The target is S-adenosylmethionine decarboxylase proenzyme from Pseudomonadota: MDALVSPLGMVSDNSPSEAQSVDTHGEAKDYFVERDGVRFAGTHLIVDLWGATNLDDPAHIDSVLREAAIETGATILHGHFHHFSPNGGVSGVLVLAESHVSIHTWPERSYAALDIFVCGICNPYLAVPVLKKGFQPERVQLAEHKRGLIG

The starting design is a 72-residue minibinder: GLSVKIYVNFRGIYLVEFEFDEDGGKMIIIEPNPDAKEPATNESFRDLLEWILANMPKLRAAGRRLLREARQ

This is the structural model for those sequences.
Amino acid sequence: MDALVSPLGMVSDNSPSEAQSVDTHGEAKDYFVERDGVRFAGTHLIVDLWGATNLDDPAHIDSVLREAAIETGATILHGHFHHFSPNGGVSGVLVLAESHVSIHTWPERSYAALDIFVCGICNPYLAVPVLKKGFQPERVQLAEHKRGLIG
Amino acid sequence: GLSVKIYVNFRGIYLVEFEFDEDGGKMIIIEPNPDAKEPATNESFRDLLEWILANMPKLRAAGRRLLREARQ
Repeated sequence: MDALVSPLGMVSDNSPSEAQSVDTHGEAKDYFVERDGVRFAGTHLIVDLWGATNLDDPAHIDSVLREAAIETGATILHGHFHHFSPNGGVSGVLVLAESHVSIHTWPERSYAALDIFVCGICNPYLAVPVLKKGFQPERVQLAEHKRGLIG
Repeated sequence: GLSVKIYVNFRGIYLVEFEFDEDGGKMIIIEPNPDAKEPATNESFRDLLEWILANMPKLRAAGRRLLREARQ
């Protein structure tokens, strides 16, 4: 069990109590954000790592993905990384508070397929340097999609 | 669907291809430049990502313009 204090979550805070009322239910909060004139729920980054290494070690993959997720500003809830057999690759997922990170590796092809879906206040591009460091790819391909897009 | 490509040589270190399609999708391919005079490092890679983020609105606008021209 991970005791979780994210560095990004350490805030000494003191909102004025008076909230003057307010809407208070908190739980119905809409996490959509607005950027560049559009509103959306989150950013989904599809990542292909070609010529990569360290793809058959589930503990390493787990560690790299957790660091990558933290760099995006996300909060990790759960994770599972399945090793199919020696040199058979890893399938794994991190469940984040409102989203996920997943990976599938093909060690025999030096290829990893990842997707990083984080809420709109998080930045999935900050994960990419961590992935590059942890897997040492020769080529990185990124495909970005805004999810829940509203005009 | 129709898509267009924009190529960037980032400081001679990285070759970057941006692809934009009619549905608003975008793809970014990053490779070290084989003719680079200096190696790709973690620092230069972060610099590239910061540059991409800062210039994405301009790149998207250019992509949309190119898509319109391609439709005629």

The site pairs a target strand, E138 to K146, with a neighbouring helix bearing Y125, V128, P129, K132 and K133. The binder's third strand runs along the target strand, and its helix lies against the target helix. All structures and outcomes here are computed, and none comes from a measurement.

## F to V at position 45

Problem: Is the variant with F to V at position 45 predicted to bind more strongly than the starting design?

Solution: No, it appears to bind far more weakly. From the binder's helix, F45 rests against target V128, P129 and K132. Valine probably cannot span that patch, though the variant has no reliable pose to confirm this.

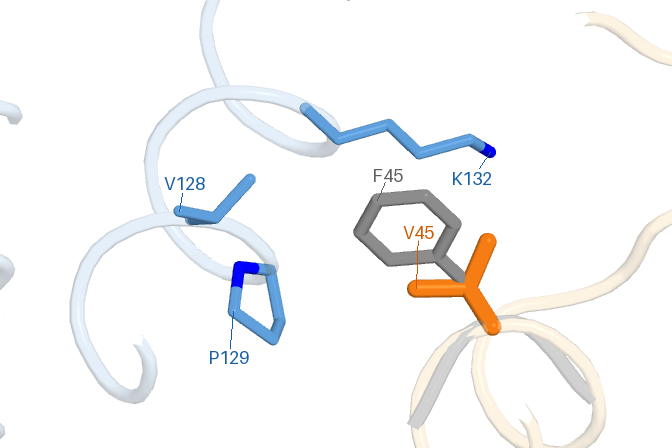
F to V at position 45, laid onto the earlier pose, with the old side chain gray, the new one orange and target V128, P129 and K132 blue. In every panel, a dashed line is a polar contact in that particular model; the text counts only contacts that most of the models share.

## I to T at position 30

Problem: Does I to T at position 30 give tighter predicted binding than the running best?

Solution: No, predicted binding is weaker. I30, in the binder's third strand, shares a backbone hydrogen bond with target V140. Polar threonine may support this stretch less well, but the variant cannot be placed with confidence.

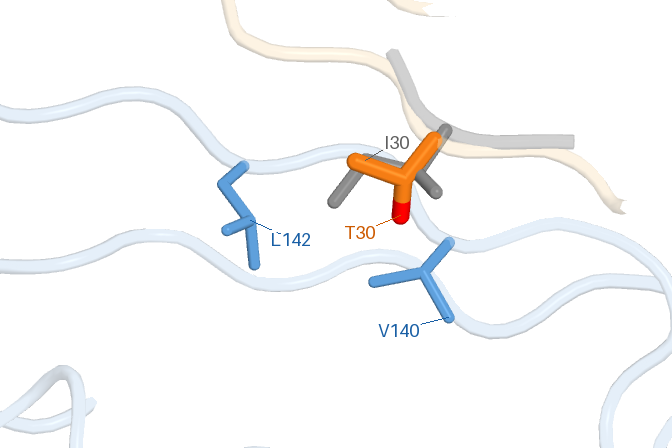
I to T at position 30, laid onto the earlier pose beside target V140 and L142.

## F to M at position 45

Problem: Does F to M at position 45 leave predicted affinity intact?

Solution: No, computed affinity drops, and no dependable pose emerges. Methionine is hydrophobic, but its flexible chain may be a poor substitute for a broad, rigid ring against target V128, P129 and K132.

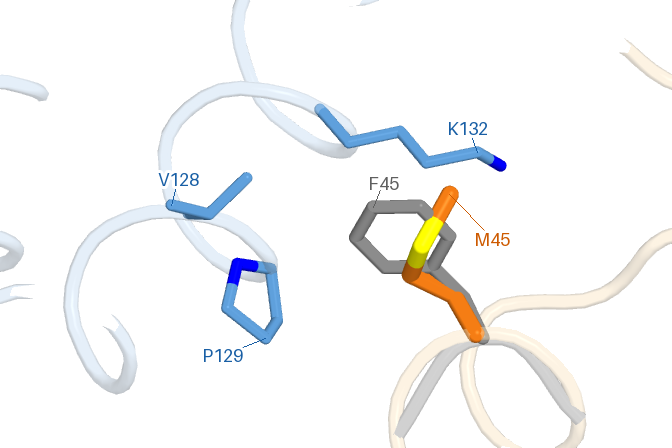
F to M at position 45, laid onto the earlier pose beside target V128, P129 and K132.

## I to F at position 28

Problem: Is I to F at position 28 predicted to strengthen binding?

Solution: No, it appears comparable, so isoleucine stays. This strand position keeps its contact with target Y125 and its backbone hydrogen bond to L142, and the ring adds packing against L142. As the pose shifts, binder Y7 gains a backbone bond to target S6, while binder E31 loses its salt bridge to target R139. The changes may cancel.

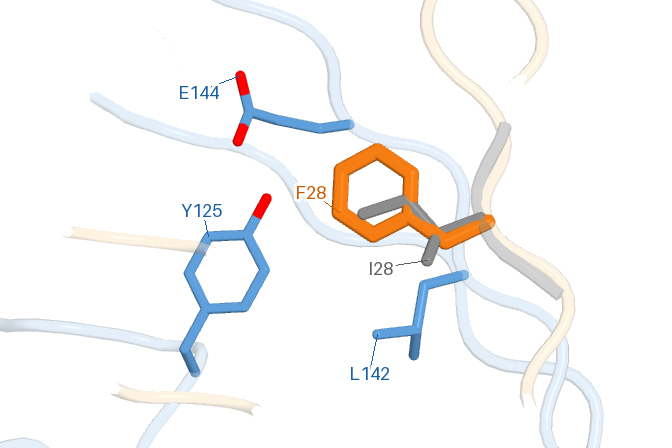
I to F at position 28, with target Y125, L142 and E144.

## L to I at position 49

Problem: Is the variant with L to I at position 49 expected to bind more tightly than the running best?

Solution: Yes, it is predicted to bind far more tightly, and it becomes the running best. In the binder's helix, leucine touches target V128 and P129. Isoleucine keeps both and, in a shifted pose, also reaches Y125. The two side chains are the same size, so the gain probably comes from shape: branching nearer the backbone seems to fit this hydrophobic patch better.

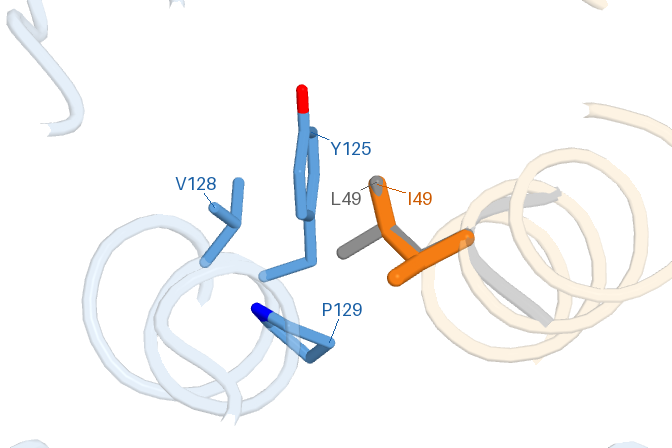
L to I at position 49, with target Y125, V128 and P129.

## Y to E at position 7

Problem: Does Y to E at position 7 preserve modelled affinity?

Solution: Yes, modelled affinity holds, and tyrosine is retained. Y7, in the binder's first strand, lies against target L4 and P7, whereas glutamate finds no lasting partner. Either that packing matters little, or a new salt bridge from binder R60 to target E144 compensates.

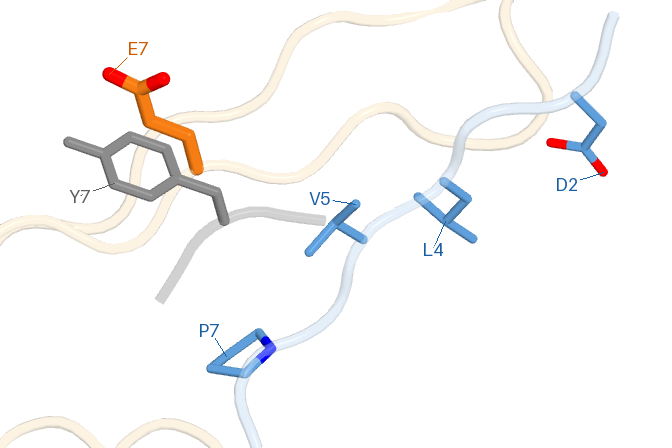
Y to E at position 7, with target D2, L4, V5 and P7.

## I to Y at position 30

Problem: Is the variant with I to Y at position 30 predicted to bind more strongly?

Solution: No, it appears to bind far more weakly. Tyrosine leans on target R139, and the backbone bond to V140 disappears. Binder M27 gains a backbone bond to target L142, but binder K26 loses its salt bridge to target E144. The bulky ring seems to force a less favorable pairing along the strand.

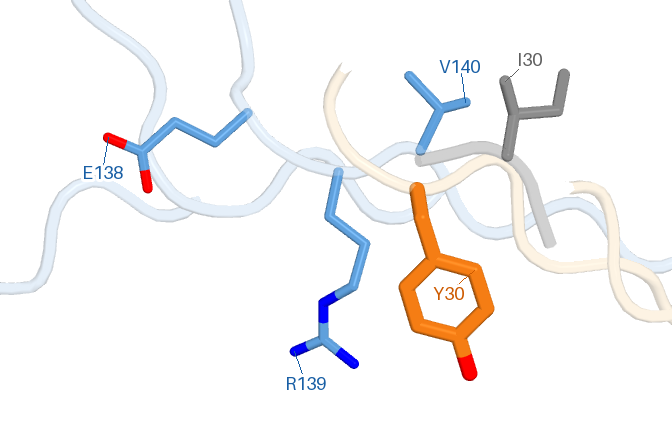
I to Y at position 30, with target E138, R139 and V140.

## I to V at position 29

Problem: Does I to V at position 29 tighten predicted binding relative to the running best?

Solution: No, predicted binding is essentially unchanged, and isoleucine stays. Both residues suit a strand and both sit against target R139 and Q141, so the extra methyl group looks dispensable.

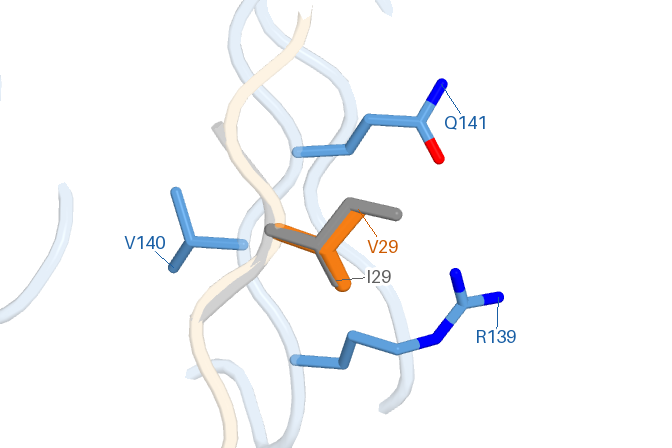
I to V at position 29, with target R139, V140 and Q141.

## R to M at position 65

Problem: Does R to M at position 65 leave computed affinity intact?

Solution: Yes, computed affinity is about the same, and arginine remains. Neither side chain at this helix position keeps a contact with the target, which probably explains why removing the charge matters so little.

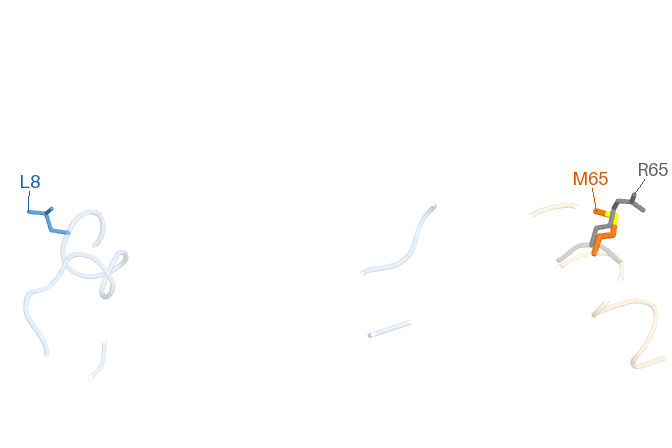
R to M at position 65, with target L8.

## I to V at position 28

Problem: Is I to V at position 28 predicted to strengthen binding?

Solution: No, binding appears far weaker. The pose shifts, yet valine, like isoleucine, touches target L142 and shares a backbone hydrogen bond with it. The contacts do not explain so large a loss, though the smaller side chain may fill the space less snugly.

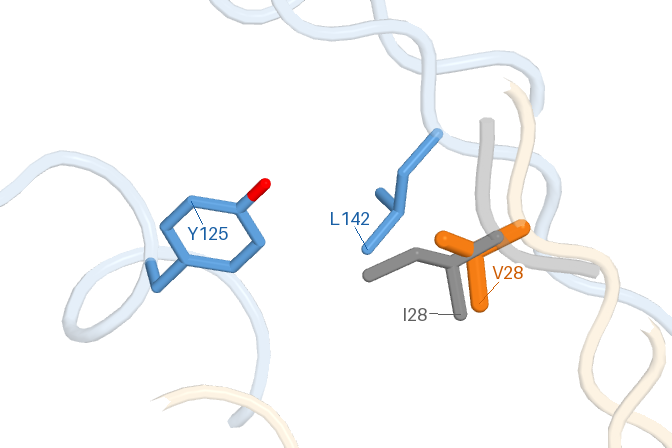
I to V at position 28, with target Y125 and L142.

## N to W at position 42

Problem: Is the variant with N to W at position 42 expected to bind more tightly than the running best?

Solution: No, predicted binding is weaker. N42, in the binder's helix, touches target K133 and hydrogen bonds to Q136. Tryptophan keeps only the K133 contact, although binder R60 gains a salt bridge to target E144. A large ring may be ill suited to this polar edge of the site.

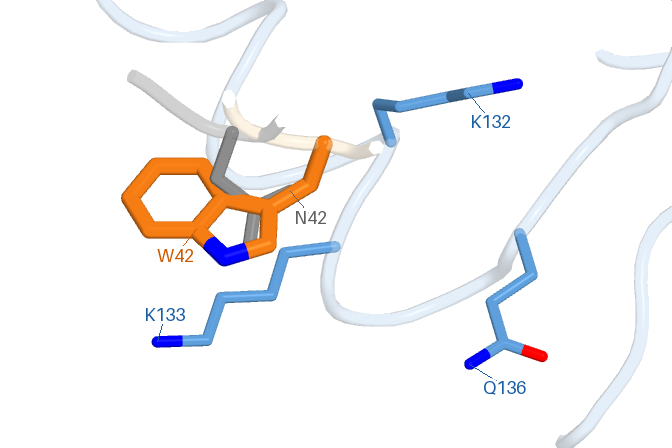
N to W at position 42, with target K132, K133 and Q136.

## M to R at position 27

Problem: Does M to R at position 27 leave predicted affinity unchanged?

Solution: No, predicted affinity actually increases, making this variant the running best. Methionine at this strand position packs against target Q141, while arginine only grazes Q141, L142 and A143. In the shifted pose, target E144 trades its salt bridge with binder K26 for one with binder R60. These contacts offer no clear reason for the gain.

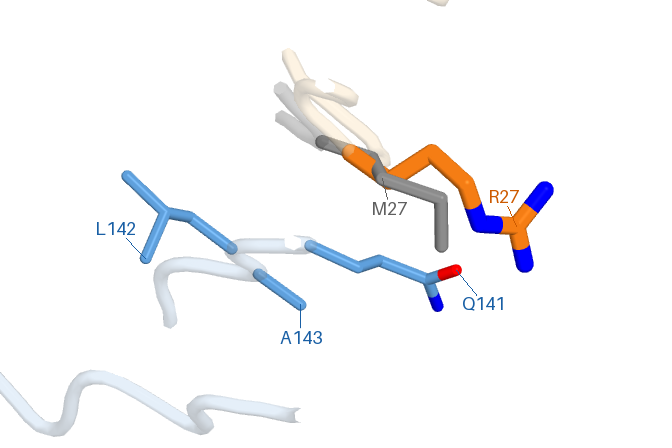
M to R at position 27, with target Q141, L142 and A143.

## E to D at position 31

Problem: Is the variant with E to D at position 31 predicted to bind more strongly?

Solution: No, it appears comparable, so glutamate stays. Both acids reach from the binder's strand to target R139, and aspartate adds a salt bridge there. Meanwhile target E144 switches from binder R60 back to K26. The reshuffled charge pairs seem to bring no net benefit.

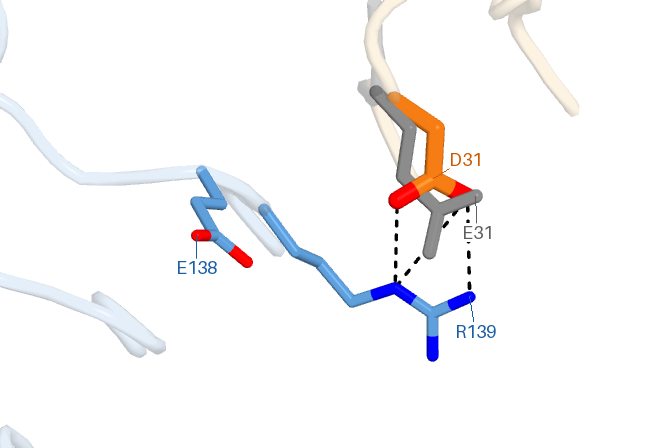
E to D at position 31, with target E138 and R139.

## N to Y at position 42

Problem: Does N to Y at position 42 give tighter modelled binding than the running best?

Solution: No, modelled binding is weaker. Tyrosine keeps the contact with target K133 and adds P129. Binder Y7, N9 and F10 pick up contacts near the target's N-terminus, while binder R60 loses its salt bridge to target E144. As with tryptophan, bulk here may nudge the binder into a poorer position.

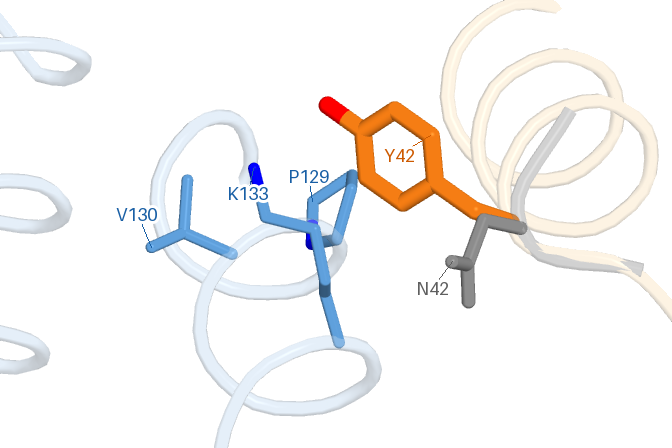
N to Y at position 42, with target P129, V130 and K133.

## R to D at position 60

Problem: Does R to D at position 60 preserve predicted affinity?

Solution: Yes, predicted affinity is intact, and arginine is kept. From the binder's helix, R60 pairs with target E144 but also sits near the like charge of K146. Aspartate engages neither. Binder K26 takes over E144 and binder I28 meets target Y125, which may offset the lost bridge.

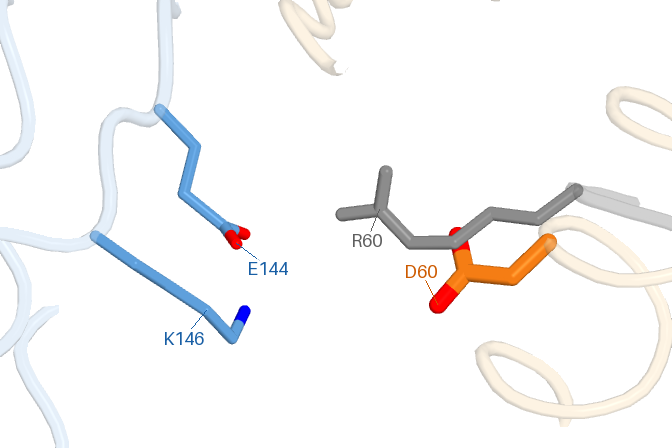
R to D at position 60, with target E144 and K146.

## F to E at position 45

Problem: Is F to E at position 45 predicted to strengthen binding?

Solution: No, binding appears weaker. Glutamate still touches target P129 and K132 and forms a salt bridge with the lysine, but it gives up the ring's contacts with V128 and V140. Binder N42 and R46 also lose their packing against the target helix. A charge pair apparently cannot replace the hydrophobic coverage.

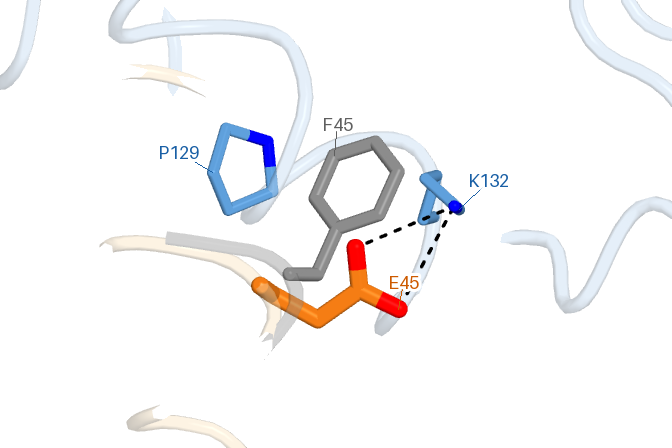
F to E at position 45, with target P129 and K132.

## K to L at position 26

Problem: Is the variant with K to L at position 26 expected to bind more tightly than the running best?

Solution: Yes, it is predicted to bind more tightly and becomes the running best. Lysine at this strand position only brushes target L142 and A143, whereas leucine settles against E144 and shares a backbone hydrogen bond with it. Binder I28 regains packing with target L142, and binder N42 hydrogen bonds to target K132 and Q136. An uncharged side chain may help the strand sit well near positively charged target K146.

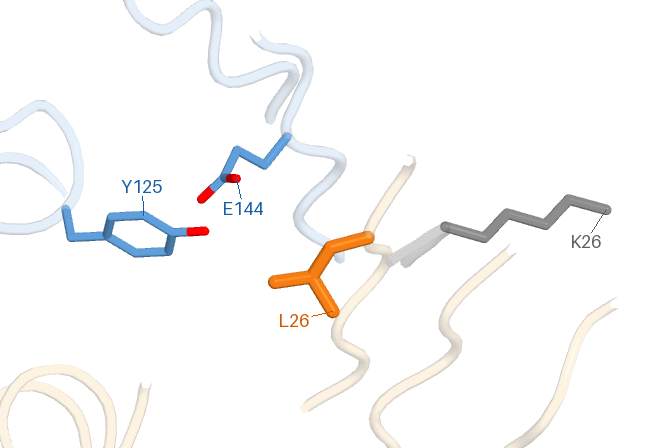
K to L at position 26, with target Y125 and E144.

## R to M at position 27

Problem: Does R to M at position 27 leave computed affinity intact?

Solution: Yes, computed affinity is about the same, so arginine stays. Methionine restores packing against target Q141 in place of arginine's glancing contacts. With L26 present, arginine's earlier advantage is no longer evident, suggesting that it depends on the neighbouring residues.

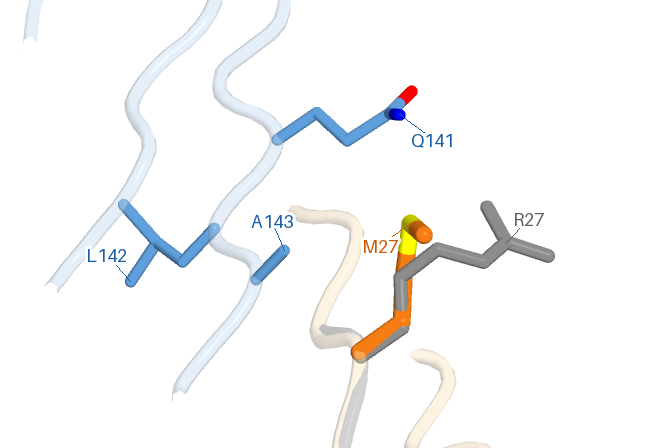
R to M at position 27, with target Q141, L142 and A143.

## The overall best

The best design carries three mutations: K to L at position 26, M to R at position 27 and L to I at position 49. It is predicted to bind far more strongly than the start, and its interface is modelled with confidence.

Its sequence is: GLSVKIYVNFRGIYLVEFEFDEDGGLRIIIEPNPDAKEPATNESFRDLIEWILANMPKLRAAGRRLLREARQ

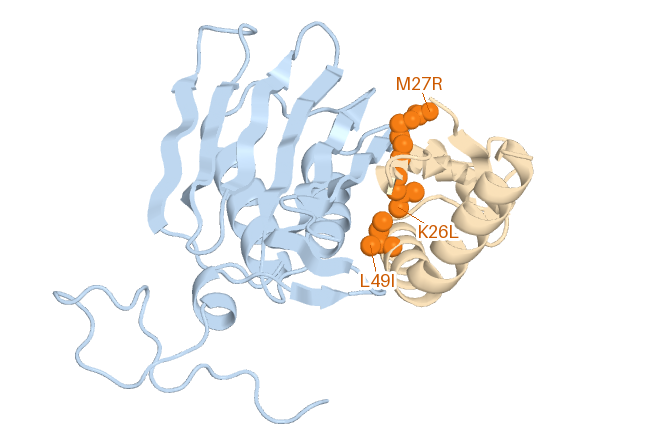
The final complex, with the target pale blue, the binder pale orange and the side chains that differ from the start as orange spheres.

## What this target wants

The predictions favor a binder strand whose positions 26, 28 and 30 make backbone hydrogen bonds with target E144, L142 and V140. Side chains matter along this pairing. Leucine is preferred to lysine at 26, isoleucine or phenylalanine serves at 28, and isoleucine fares best of those tried at 30. There is more freedom at 29 (isoleucine or valine), at 31 (either acid, facing target R139) and, once L26 is present, at 27 (arginine or methionine).

On the binder's helix, they favor well-fitted hydrophobic side chains: phenylalanine at 45 across target V128, P129, K132 and V140, and isoleucine at 49 against target Y125, V128 and P129. Binder L53 and M56 also cover target Y125, though no variant tests them. Small, polar asparagine suits position 42, while positions 7, 60 and 65 tolerate the mutations tried.

The predictions argue against replacing the ring at 45 with a smaller, flexible or charged side chain, trimming 28 to valine, putting threonine or tyrosine at 30, or crowding 42 with a large aromatic.